How can a small protein cover a surface where oily and aromatic side chains lie among acids, bases and histidines? It must bury the nonpolar groups without leaving the polar ones short of partners. That is the problem posed by this site on a rhodanese-related sulfurtransferase from Gynuella sunshinyii.

Target sequence: MADANYLKNQDFPEHCKQPEWQHYCQLNGLYRIQESAMHPTFKTMPASELTDHLTDPNLLLLDCRKAKDYQAGHIDGAMNSHDRLVESLIRKGDKSRKIIIYCYHGHSSEHLAELFSGFGFSNVYSVEGGYEAWSRCTAV

The starting minibinder has 68 residues, with two helices joined by a loop: MSEEELIEILEEIVEIFIRFIIKERMKAIRNDDSDEALKKVREKQIALREIFREILEEIFKKAKKKKQ

A model of the two together, with the target as the first chain:
């Protein structure tokens, strides 16, 4: 599939690179969110590998299930990816920080990973099979 | 209205736009919407970007005219 020469190769990216306007285009990731939306760079990770990462103090583990299910039980150390947290990470967060995202079955977490990747996050993973797969890996 | 005030207003509009996009995509993600529904949200994002592109181009044109 052709990349469509991403937004960076079109006039819009060119205008944003000029010194007097670069601040506006990069202030909130506007340029990068639209440029990256066509080519997400997130990866997937098997649920069986997740436990090895849970001891990393710099890991950001996100549970993108509904708040009720998160409160009923979640992977230790996970934060619920509510709107305010996601917005804060996108606006102010370290784009190189390792982010691992899980949902119920591994579908919705890929879309949240794509959103982060579109804002320039370079180290984002979605957990294959979600919380269900992880629960089976850690059962018994 | 000064140029600095216009710039501040534009930044506020950009902030509102980005917040709106994030909320729309998060809502689709939380509802476990189909891939087709999520593509439609992404299409809205692209359309809004084209509007902001036009706005930025008008600002650049006016800035160049002032320097001539």
């Amino acid at each position: 599939m052709a990349d469509a020469n991403y937004l960076k190769n079109q006039d819009f990216p060119e205008h944003c690179k000029q010194p007097e306007w670069q601040h506006y285009c990069q202030l909130n990731g506007l340029y990068r969110i639209q440029e990256s939306a066509m080519h997400p760079t997130f990866k997937t990770m098997p649920a069986s590998e997740l436990t090895d990462h849970l001891t990393d103090p710099n890991l950001l583990l996100l549970d993108c299930r509904k708040a009720k299910d998160y409160q009923a039980g979640h992977i230790d150390g996970a934060m619920n990816s509510h709107d305010r947290l996601v917005e804060s990470l996108i606006r102010k967060g370290d784009k190189s920080r390792k982010i691992i995202i899980y949902c119920y079955h591994g579908h919705s977490s890929e879309h949240l990973a794509e959103l982060f990747s579109g804002f320039g996050f370079s180290n984002v993973y979605s957990v294959e099979g979600g919380y269900e797969a992880w629960s089976r890996c850690t059962a018994v | 209205m000064s140029e600095e005030e216009l710039i501040e207003i534009l930044e506020e509009i950009v902030e509102i736009f980005i917040r709106f996009i994030i909320k729309e995509r998060m809502k689709a993600i939380r509802n476990d919407d189909s891939d087709e529904a999520l593509k439609k949200v992404r299409e809205k994002q692209i359309a809004l970007r084209e509007i902001f592109r036009e706005i930025l181009e008008e600002i650049f044109k006016k800035a160049k005219k002032k320097k001539q």

Every structure and binding outcome here comes from computation rather than experiment. Each candidate mutates the best binder so far, called the reference, and replaces it only if predicted to be better.

## Candidate 1

Binder Glu11 in helix 1 rests against target Tyr24. Binder Arg42 in helix 2 touches target Ala37 and Met38 and forms a salt bridge with Glu114. How do Glu11 to Trp and Arg42 to Lys affect affinity?

Prediction: No discernible effect, so the reference stays.

The binder shifts, and its Lys42 keeps the salt bridge, while Trp11 finds no steady partner. A large ring probably adds little unless it can be buried.

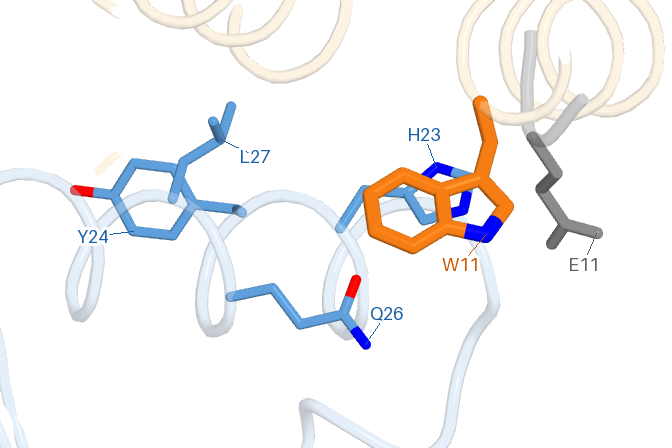
Glu11 to Trp near target His23, Tyr24, Gln26 and Leu27, with the old side chain gray, the new one orange and target residues blue. The close-ups each come from a single predicted structure, whose polar contacts are dashed; the text goes by what most predictions agree on, which may be fewer bonds.

## Candidate 2

Binder Leu6 in helix 1 makes no steady target contact. Is binding better after Leu6 to Ala, or not?

Prediction: Not better; about the same.

Ala6 only grazes target Trp21. The leucine seems to contribute little to this interface.

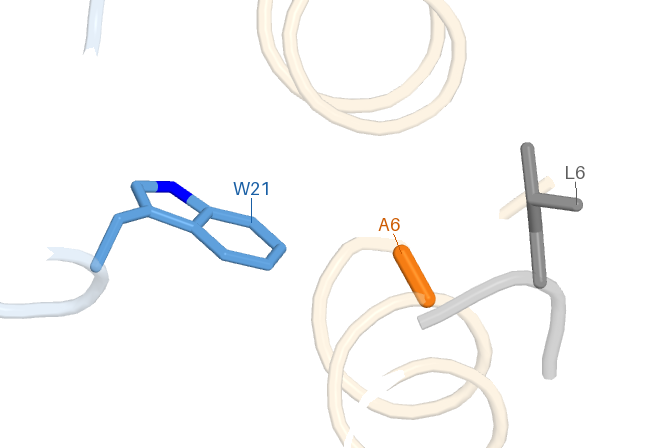
Leu6 to Ala beside target Trp21.

## Candidate 3

Binder Arg19 in helix 1 forms a salt bridge with target Glu87 but also lies near the positive Arg91. Does the Arg19 to Ala variant hold the target more tightly?

Prediction: Seemingly not; its grip stays similar.

Ala19 scarcely reaches either residue. An attraction and a repulsion disappear together and may cancel.

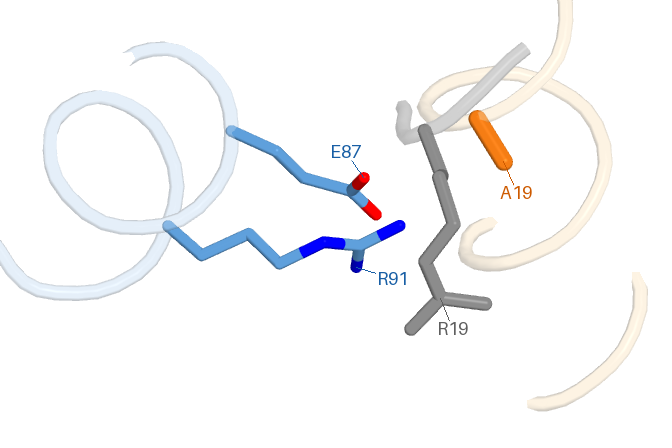
Arg19 to Ala beside target Glu87 and Arg91.

## Candidate 4

Binder Phe17 and Arg19 in helix 1 touch target Leu30 and Glu87 respectively, while binder Leu38 in helix 2 meets target His111. Do Phe17 to Tyr, Arg19 to Leu and Leu38 to Ala enhance binding?

Prediction: No, binding is essentially unaltered.

Tyr17 meets target Gln34, Leu19 lies against target Glu87, and Ala38 loses contact. Either these exchanges matter little or they offset one another.

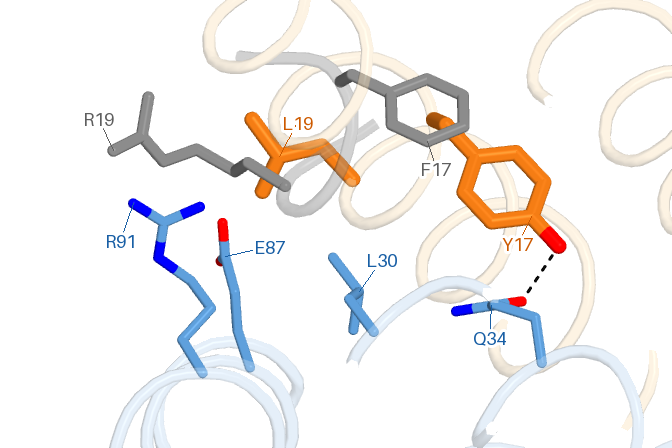
Phe17 to Tyr and Arg19 to Leu with target Leu30, Gln34, Glu87 and Arg91.

## Candidate 5

Binder Ile22 in helix 1 presses against target Glu87 and Ile90. What does Ile22 to Val do to affinity?

Prediction: Raises it, making this the new reference.

The binder repositions, with Val22 against target Asp83, Val86 and Glu87, while binder Ile18 picks up target Ile90. Valine is branched like isoleucine but one carbon smaller, which may let the helix settle more snugly.

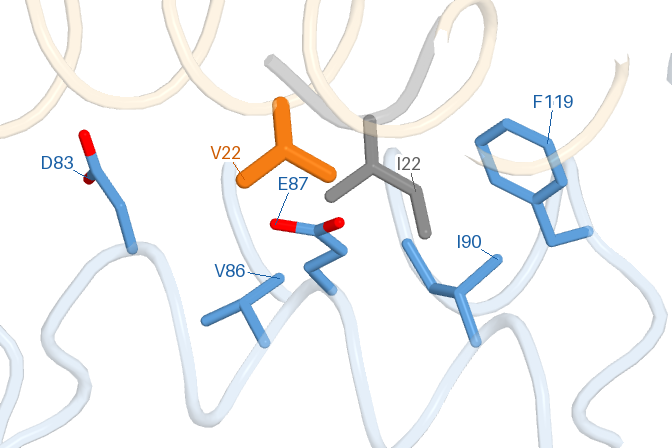
Ile22 to Val among target Asp83, Val86, Glu87, Ile90 and Phe119.

## Candidate 6

Binder Val14 in helix 1 touches target Leu27 and Tyr31, with a backbone hydrogen bond to the latter. Is Val14 to Tyr favorable or unfavorable for binding?

Prediction: Neither; it looks neutral.

Tyr14 retains only target Leu27. The larger ring seems to be accommodated without finding additional partners.

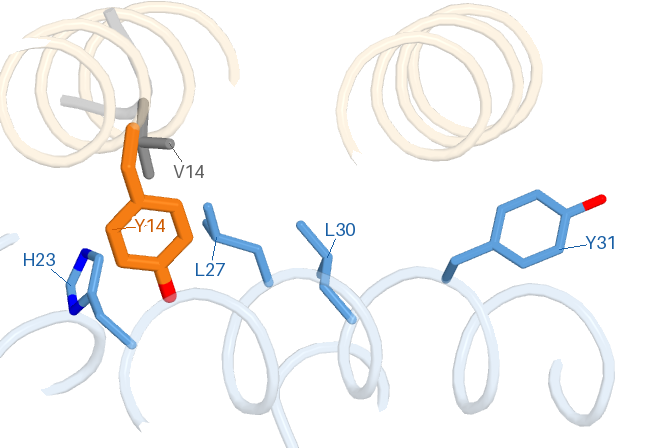
Val14 to Tyr near target His23, Leu27, Leu30 and Tyr31.

## Candidate 7

Binder Glu11 now brushes target His23 and Leu27. Binder Arg30, at the end of helix 1, forms a salt bridge with target Asp83. What effect do Glu11 to Gln and Arg30 to Lys have on affinity?

Prediction: None that is discernible.

Gln11 rests on target Leu27, and Lys30 preserves the salt bridge, suggesting that either positive side chain can serve there.

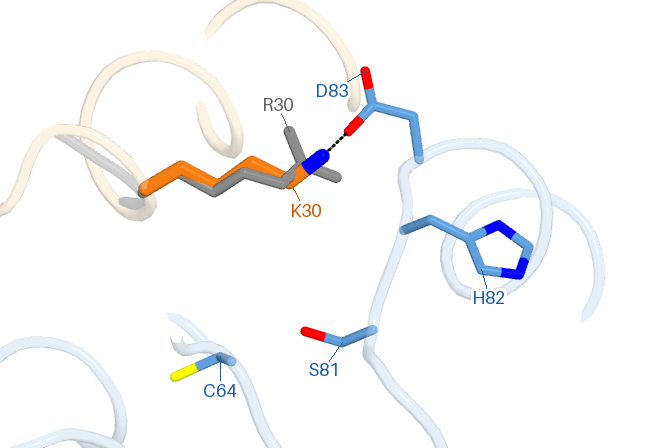
Arg30 to Lys near target Cys64, Ser81, His82 and Asp83.

## Candidate 8

In helix 1, binder Ile21 touches target Phe119. Binder Arg25 pairs with target Glu114, lies against Leu115 and hydrogen bonds to the His111 backbone. Is binding better after Ile21 to Ser and Arg25 to Tyr?

Prediction: Better, yes. Both mutations enter the reference.

In a shifted pose, Tyr25 lies against target His111, Glu114 and Leu115 and hydrogen bonds to Glu114. Ser21 still touches target Phe119, now joined by binder Phe17. Tyrosine's ring and hydroxyl plausibly suit this mixed patch, and serine may make room, but neither mutation is tested alone.

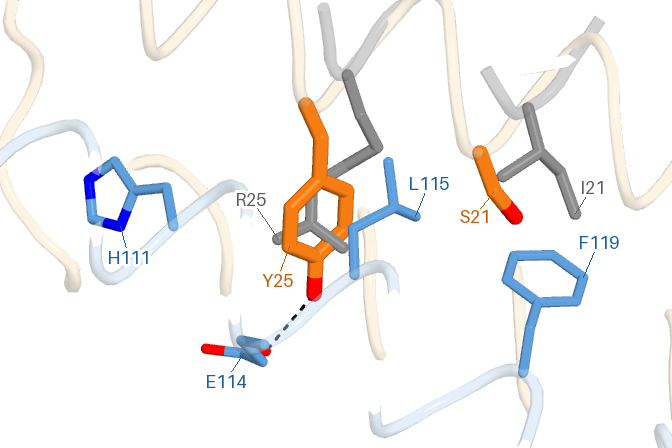
Arg25 to Tyr and Ile21 to Ser with target His111, Glu114, Leu115 and Phe119.

## Candidate 9

Binder Ile7, early in helix 1, sits against target Tyr24. Does the Ile7 to Lys variant hold on more tightly?

Prediction: Seemingly not; the hold is much the same.

The binder moves and Lys7 meets target Trp21, while binder Ile29 loses target Cys64 and Ser108. Lysine's long carbon stem may stand in for a nonpolar side chain.

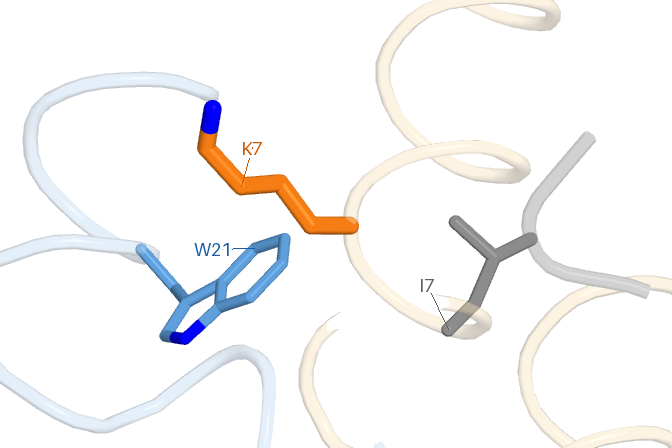
Ile7 to Lys beside target Trp21, with the old binder laid onto the new pose.

## Candidate 10

Late in helix 1, binder Met26 touches target Asp83, the salt-bridge partner of binder Arg30. Do Met26 to Ala and Arg30 to Ser enhance binding?

Prediction: No, they reduce it greatly, and both are discarded.

Ala26 hardly reaches target Asp83, and Ser30 has no steady partner. The pose changes, and binder Ile29 loses target Cys64 and Leu112. Removing packing and charge pairing together probably unseats this end of the helix, though each mutation's share is unknown.

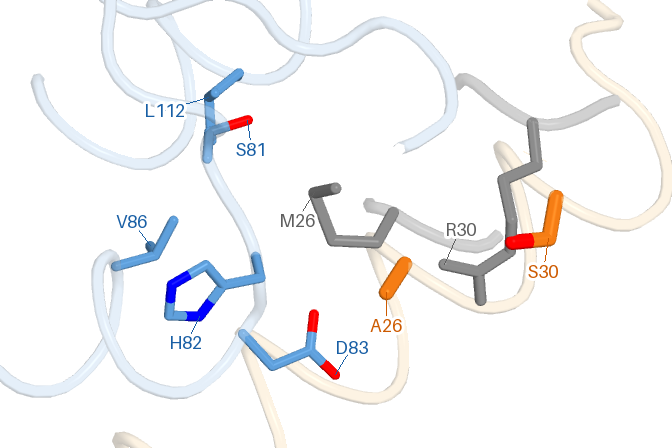
Met26 to Ala and Arg30 to Ser near target Ser81, His82, Asp83, Val86 and Leu112.

## Candidate 11

Binder Leu10 in helix 1 contacts target Leu27. What does Leu10 to Ile do to affinity?

Prediction: Leaves it about where it is.

The binder shifts and Ile10 meets target Trp21 instead. One nonpolar contact apparently substitutes for another.

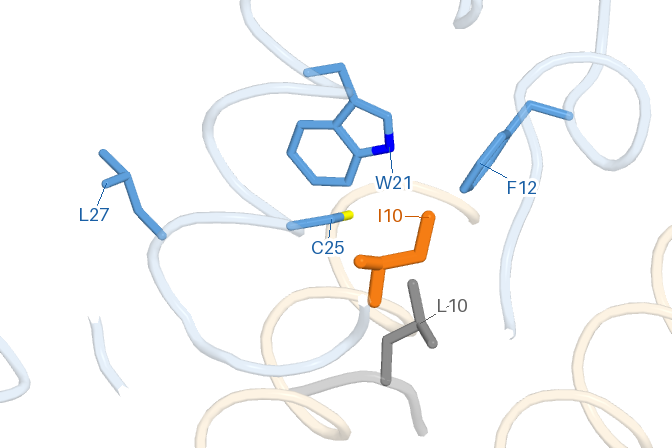
Leu10 to Ile among target Phe12, Trp21, Cys25 and Leu27.

## Candidate 12

Binder Phe17 lies against target Leu30 and Phe119, and binder Arg49 in helix 2 against target Tyr31 and Gln34. Is combining Phe17 to Tyr with Arg49 to Gln favorable or unfavorable?

Prediction: Neither; binding looks unchanged.

Tyr17 touches target Ile33 and Phe119, while Gln49 touches target Ile33 and Gln34. Keeping an aromatic ring and a long polar side chain probably preserves comparable packing.

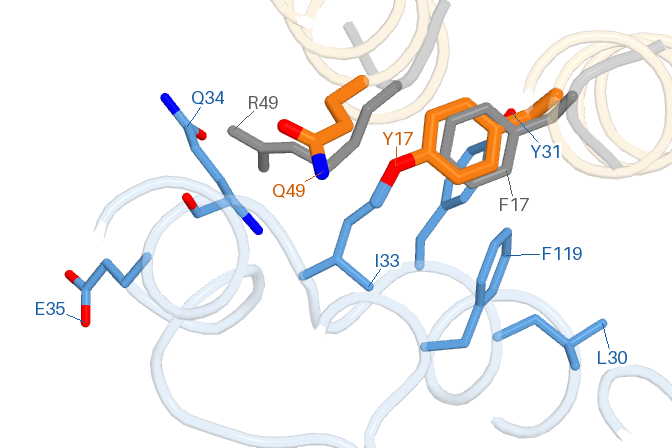
Arg49 to Gln and Phe17 to Tyr with target Leu30, Tyr31, Ile33, Gln34 and Phe119.

## Candidate 13

Binder Ile29 in helix 1 nestles among target Cys64, Ser108, His111 and Leu112. In the binder's helix 2, Arg53 has no steady contact and Glu57 only skims target Leu7. How do Ile29 to Val, Arg53 to Met and Glu57 to Lys affect affinity?

Prediction: Affinity increases. All three join the reference.

The pose adjusts, and Val29 keeps those neighbors except Ser108. Met53 fits against target Trp21, Cys25, Leu30 and Tyr31, and Lys57 also reaches target Trp21. Flexible, nonpolar methionine plausibly suits this oily patch, but the gain cannot be assigned to one mutation.

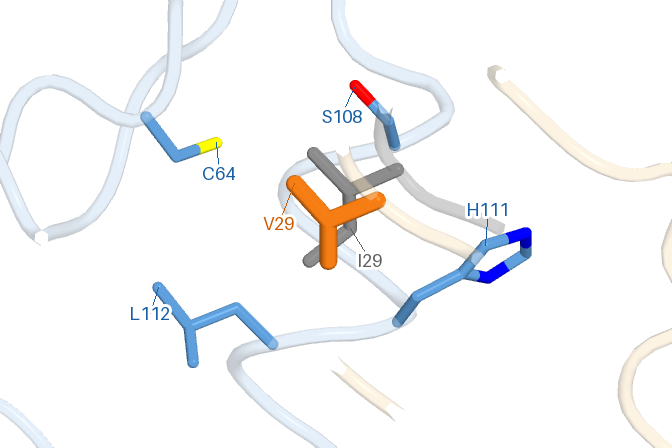
Ile29 to Val among target Cys64, Ser108, His111 and Leu112.

## Candidate 14

Binder Asp35, at the start of helix 2, hydrogen bonds to target His107. Is binding better after Asp35 to Arg, or not?

Prediction: It is worse, so Asp35 stays.

Arg35 finds no steady partner, the binder moves, and its Asp32 also loses a hydrogen bond to target His107. A short hydrogen-bond acceptor probably suits this histidine better than a long, positive donor.

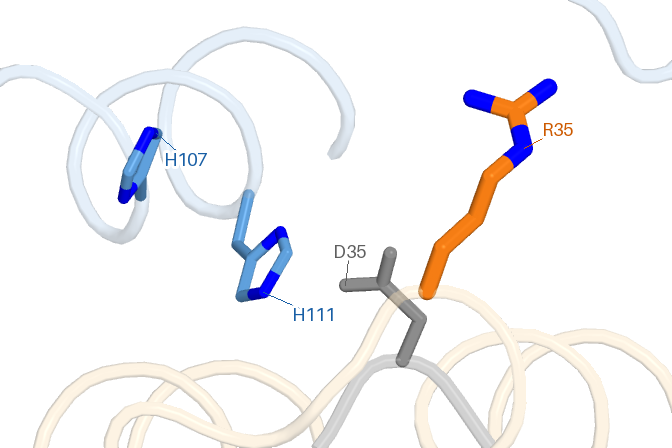
Asp35 to Arg near target His107 and His111.

## Candidate 15

Binder Glu11 now makes only glancing contact with target Tyr24. Does the Glu11 to Asp variant grip the target more tightly?

Prediction: Seemingly not; its grip loosens, and Glu11 stays.

The local contact is just as faint, so it does not explain the result. The pose shifts, however, and binder Met53 loses target Trp21 and Cys25. Aspartate favors helices less than glutamate, glutamine or tryptophan, which might contribute.

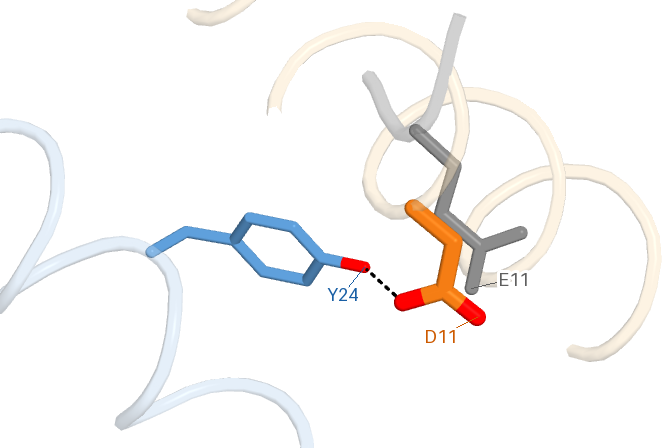
Glu11 to Asp beside target Tyr24.

## Candidate 16

Binder Ile7 now touches target Phe12, and binder Leu10 touches target Trp21 and Tyr24. Binder Glu50 in helix 2 has no steady partner. Do Ile7 to Lys, Leu10 to Ile and Glu50 to Ala enhance binding?

Prediction: No, they reduce it. The reference stands.

Lys7 meets target Trp21, Ile10 keeps the same neighbors, and Ala50 grazes target Asn5. Binder Met53 again loses target Trp21 and Cys25, a possible cause. The first two mutations are each neutral on an earlier reference, so the changed background, their combination or Ala50 could be responsible.

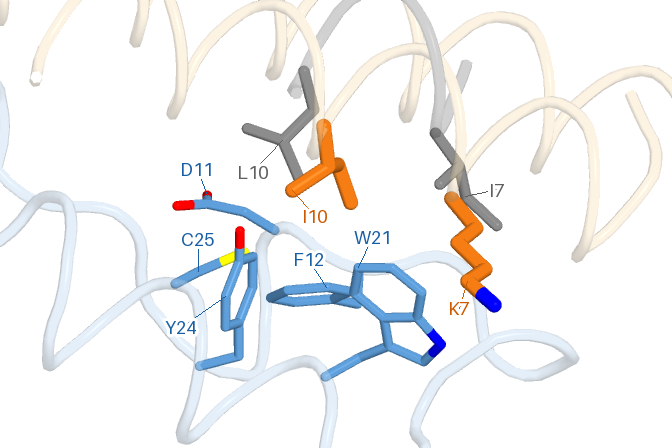
Leu10 to Ile and Ile7 to Lys near target Asp11, Phe12, Trp21, Tyr24 and Cys25.

## Candidate 17

Binder Lys61, late in helix 2, makes no lasting target contact. Is Lys61 to Glu favorable or unfavorable for binding?

Prediction: Neither; it appears neutral.

Glu61 also stays clear of the target, probably too far away for the charge reversal to matter.

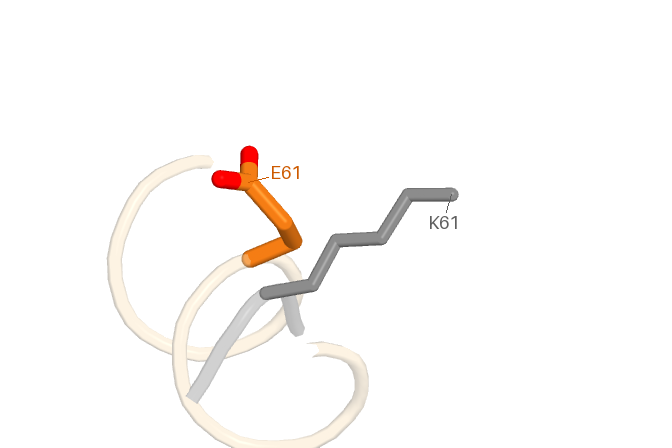
Lys61 to Glu, with no target residue close enough to be drawn.

## What the target wants

The best design is candidate 13, predicted to bind far better than the starting binder, with a confidently modeled interface. It carries Ile21 to Ser, Ile22 to Val, Arg25 to Tyr, Ile29 to Val, Arg53 to Met and Glu57 to Lys.

Final sequence: MSEEELIEILEEIVEIFIRFSVKEYMKAVRNDDSDEALKKVREKQIALREIFMEILKEIFKKAKKKKQ

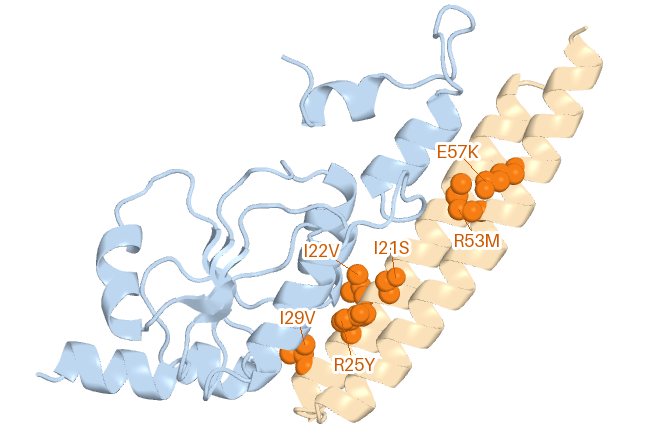
The final complex, with the target pale blue, the binder pale orange and side chains that differ from the start as orange spheres.

Along helix 1, the predictions favor a compact valine at binder position 22, against target Asp83, Val86 and Glu87. This is the only gain traced to a single mutation. They also favor binder Ser21 and Tyr25 as a pair, with the small residue beside target Phe119 and the hydrogen-bonding ring at target Glu114 and Leu115. Facing target Asp83, they favor keeping binder Met26 together with a positive residue at position 30.

As a group, the predictions favor binder Val29 near target Leu112, and binder Met53 and Lys57 around target Trp21. Nonpolar binder residues at positions 7, 10, 14, 17, 18, 52, 56 and 60 extend the modeled packing, while binder Asp32 and Asp35 offer hydrogen bonds to target His107.

Extra bulk at binder positions 11 and 14 brings no predicted gain. The predictions argue against shortening positions 26 and 30 together, placing arginine at 35 or aspartate at 11, and making changes that draw binder Met53 away from target Trp21 and Cys25.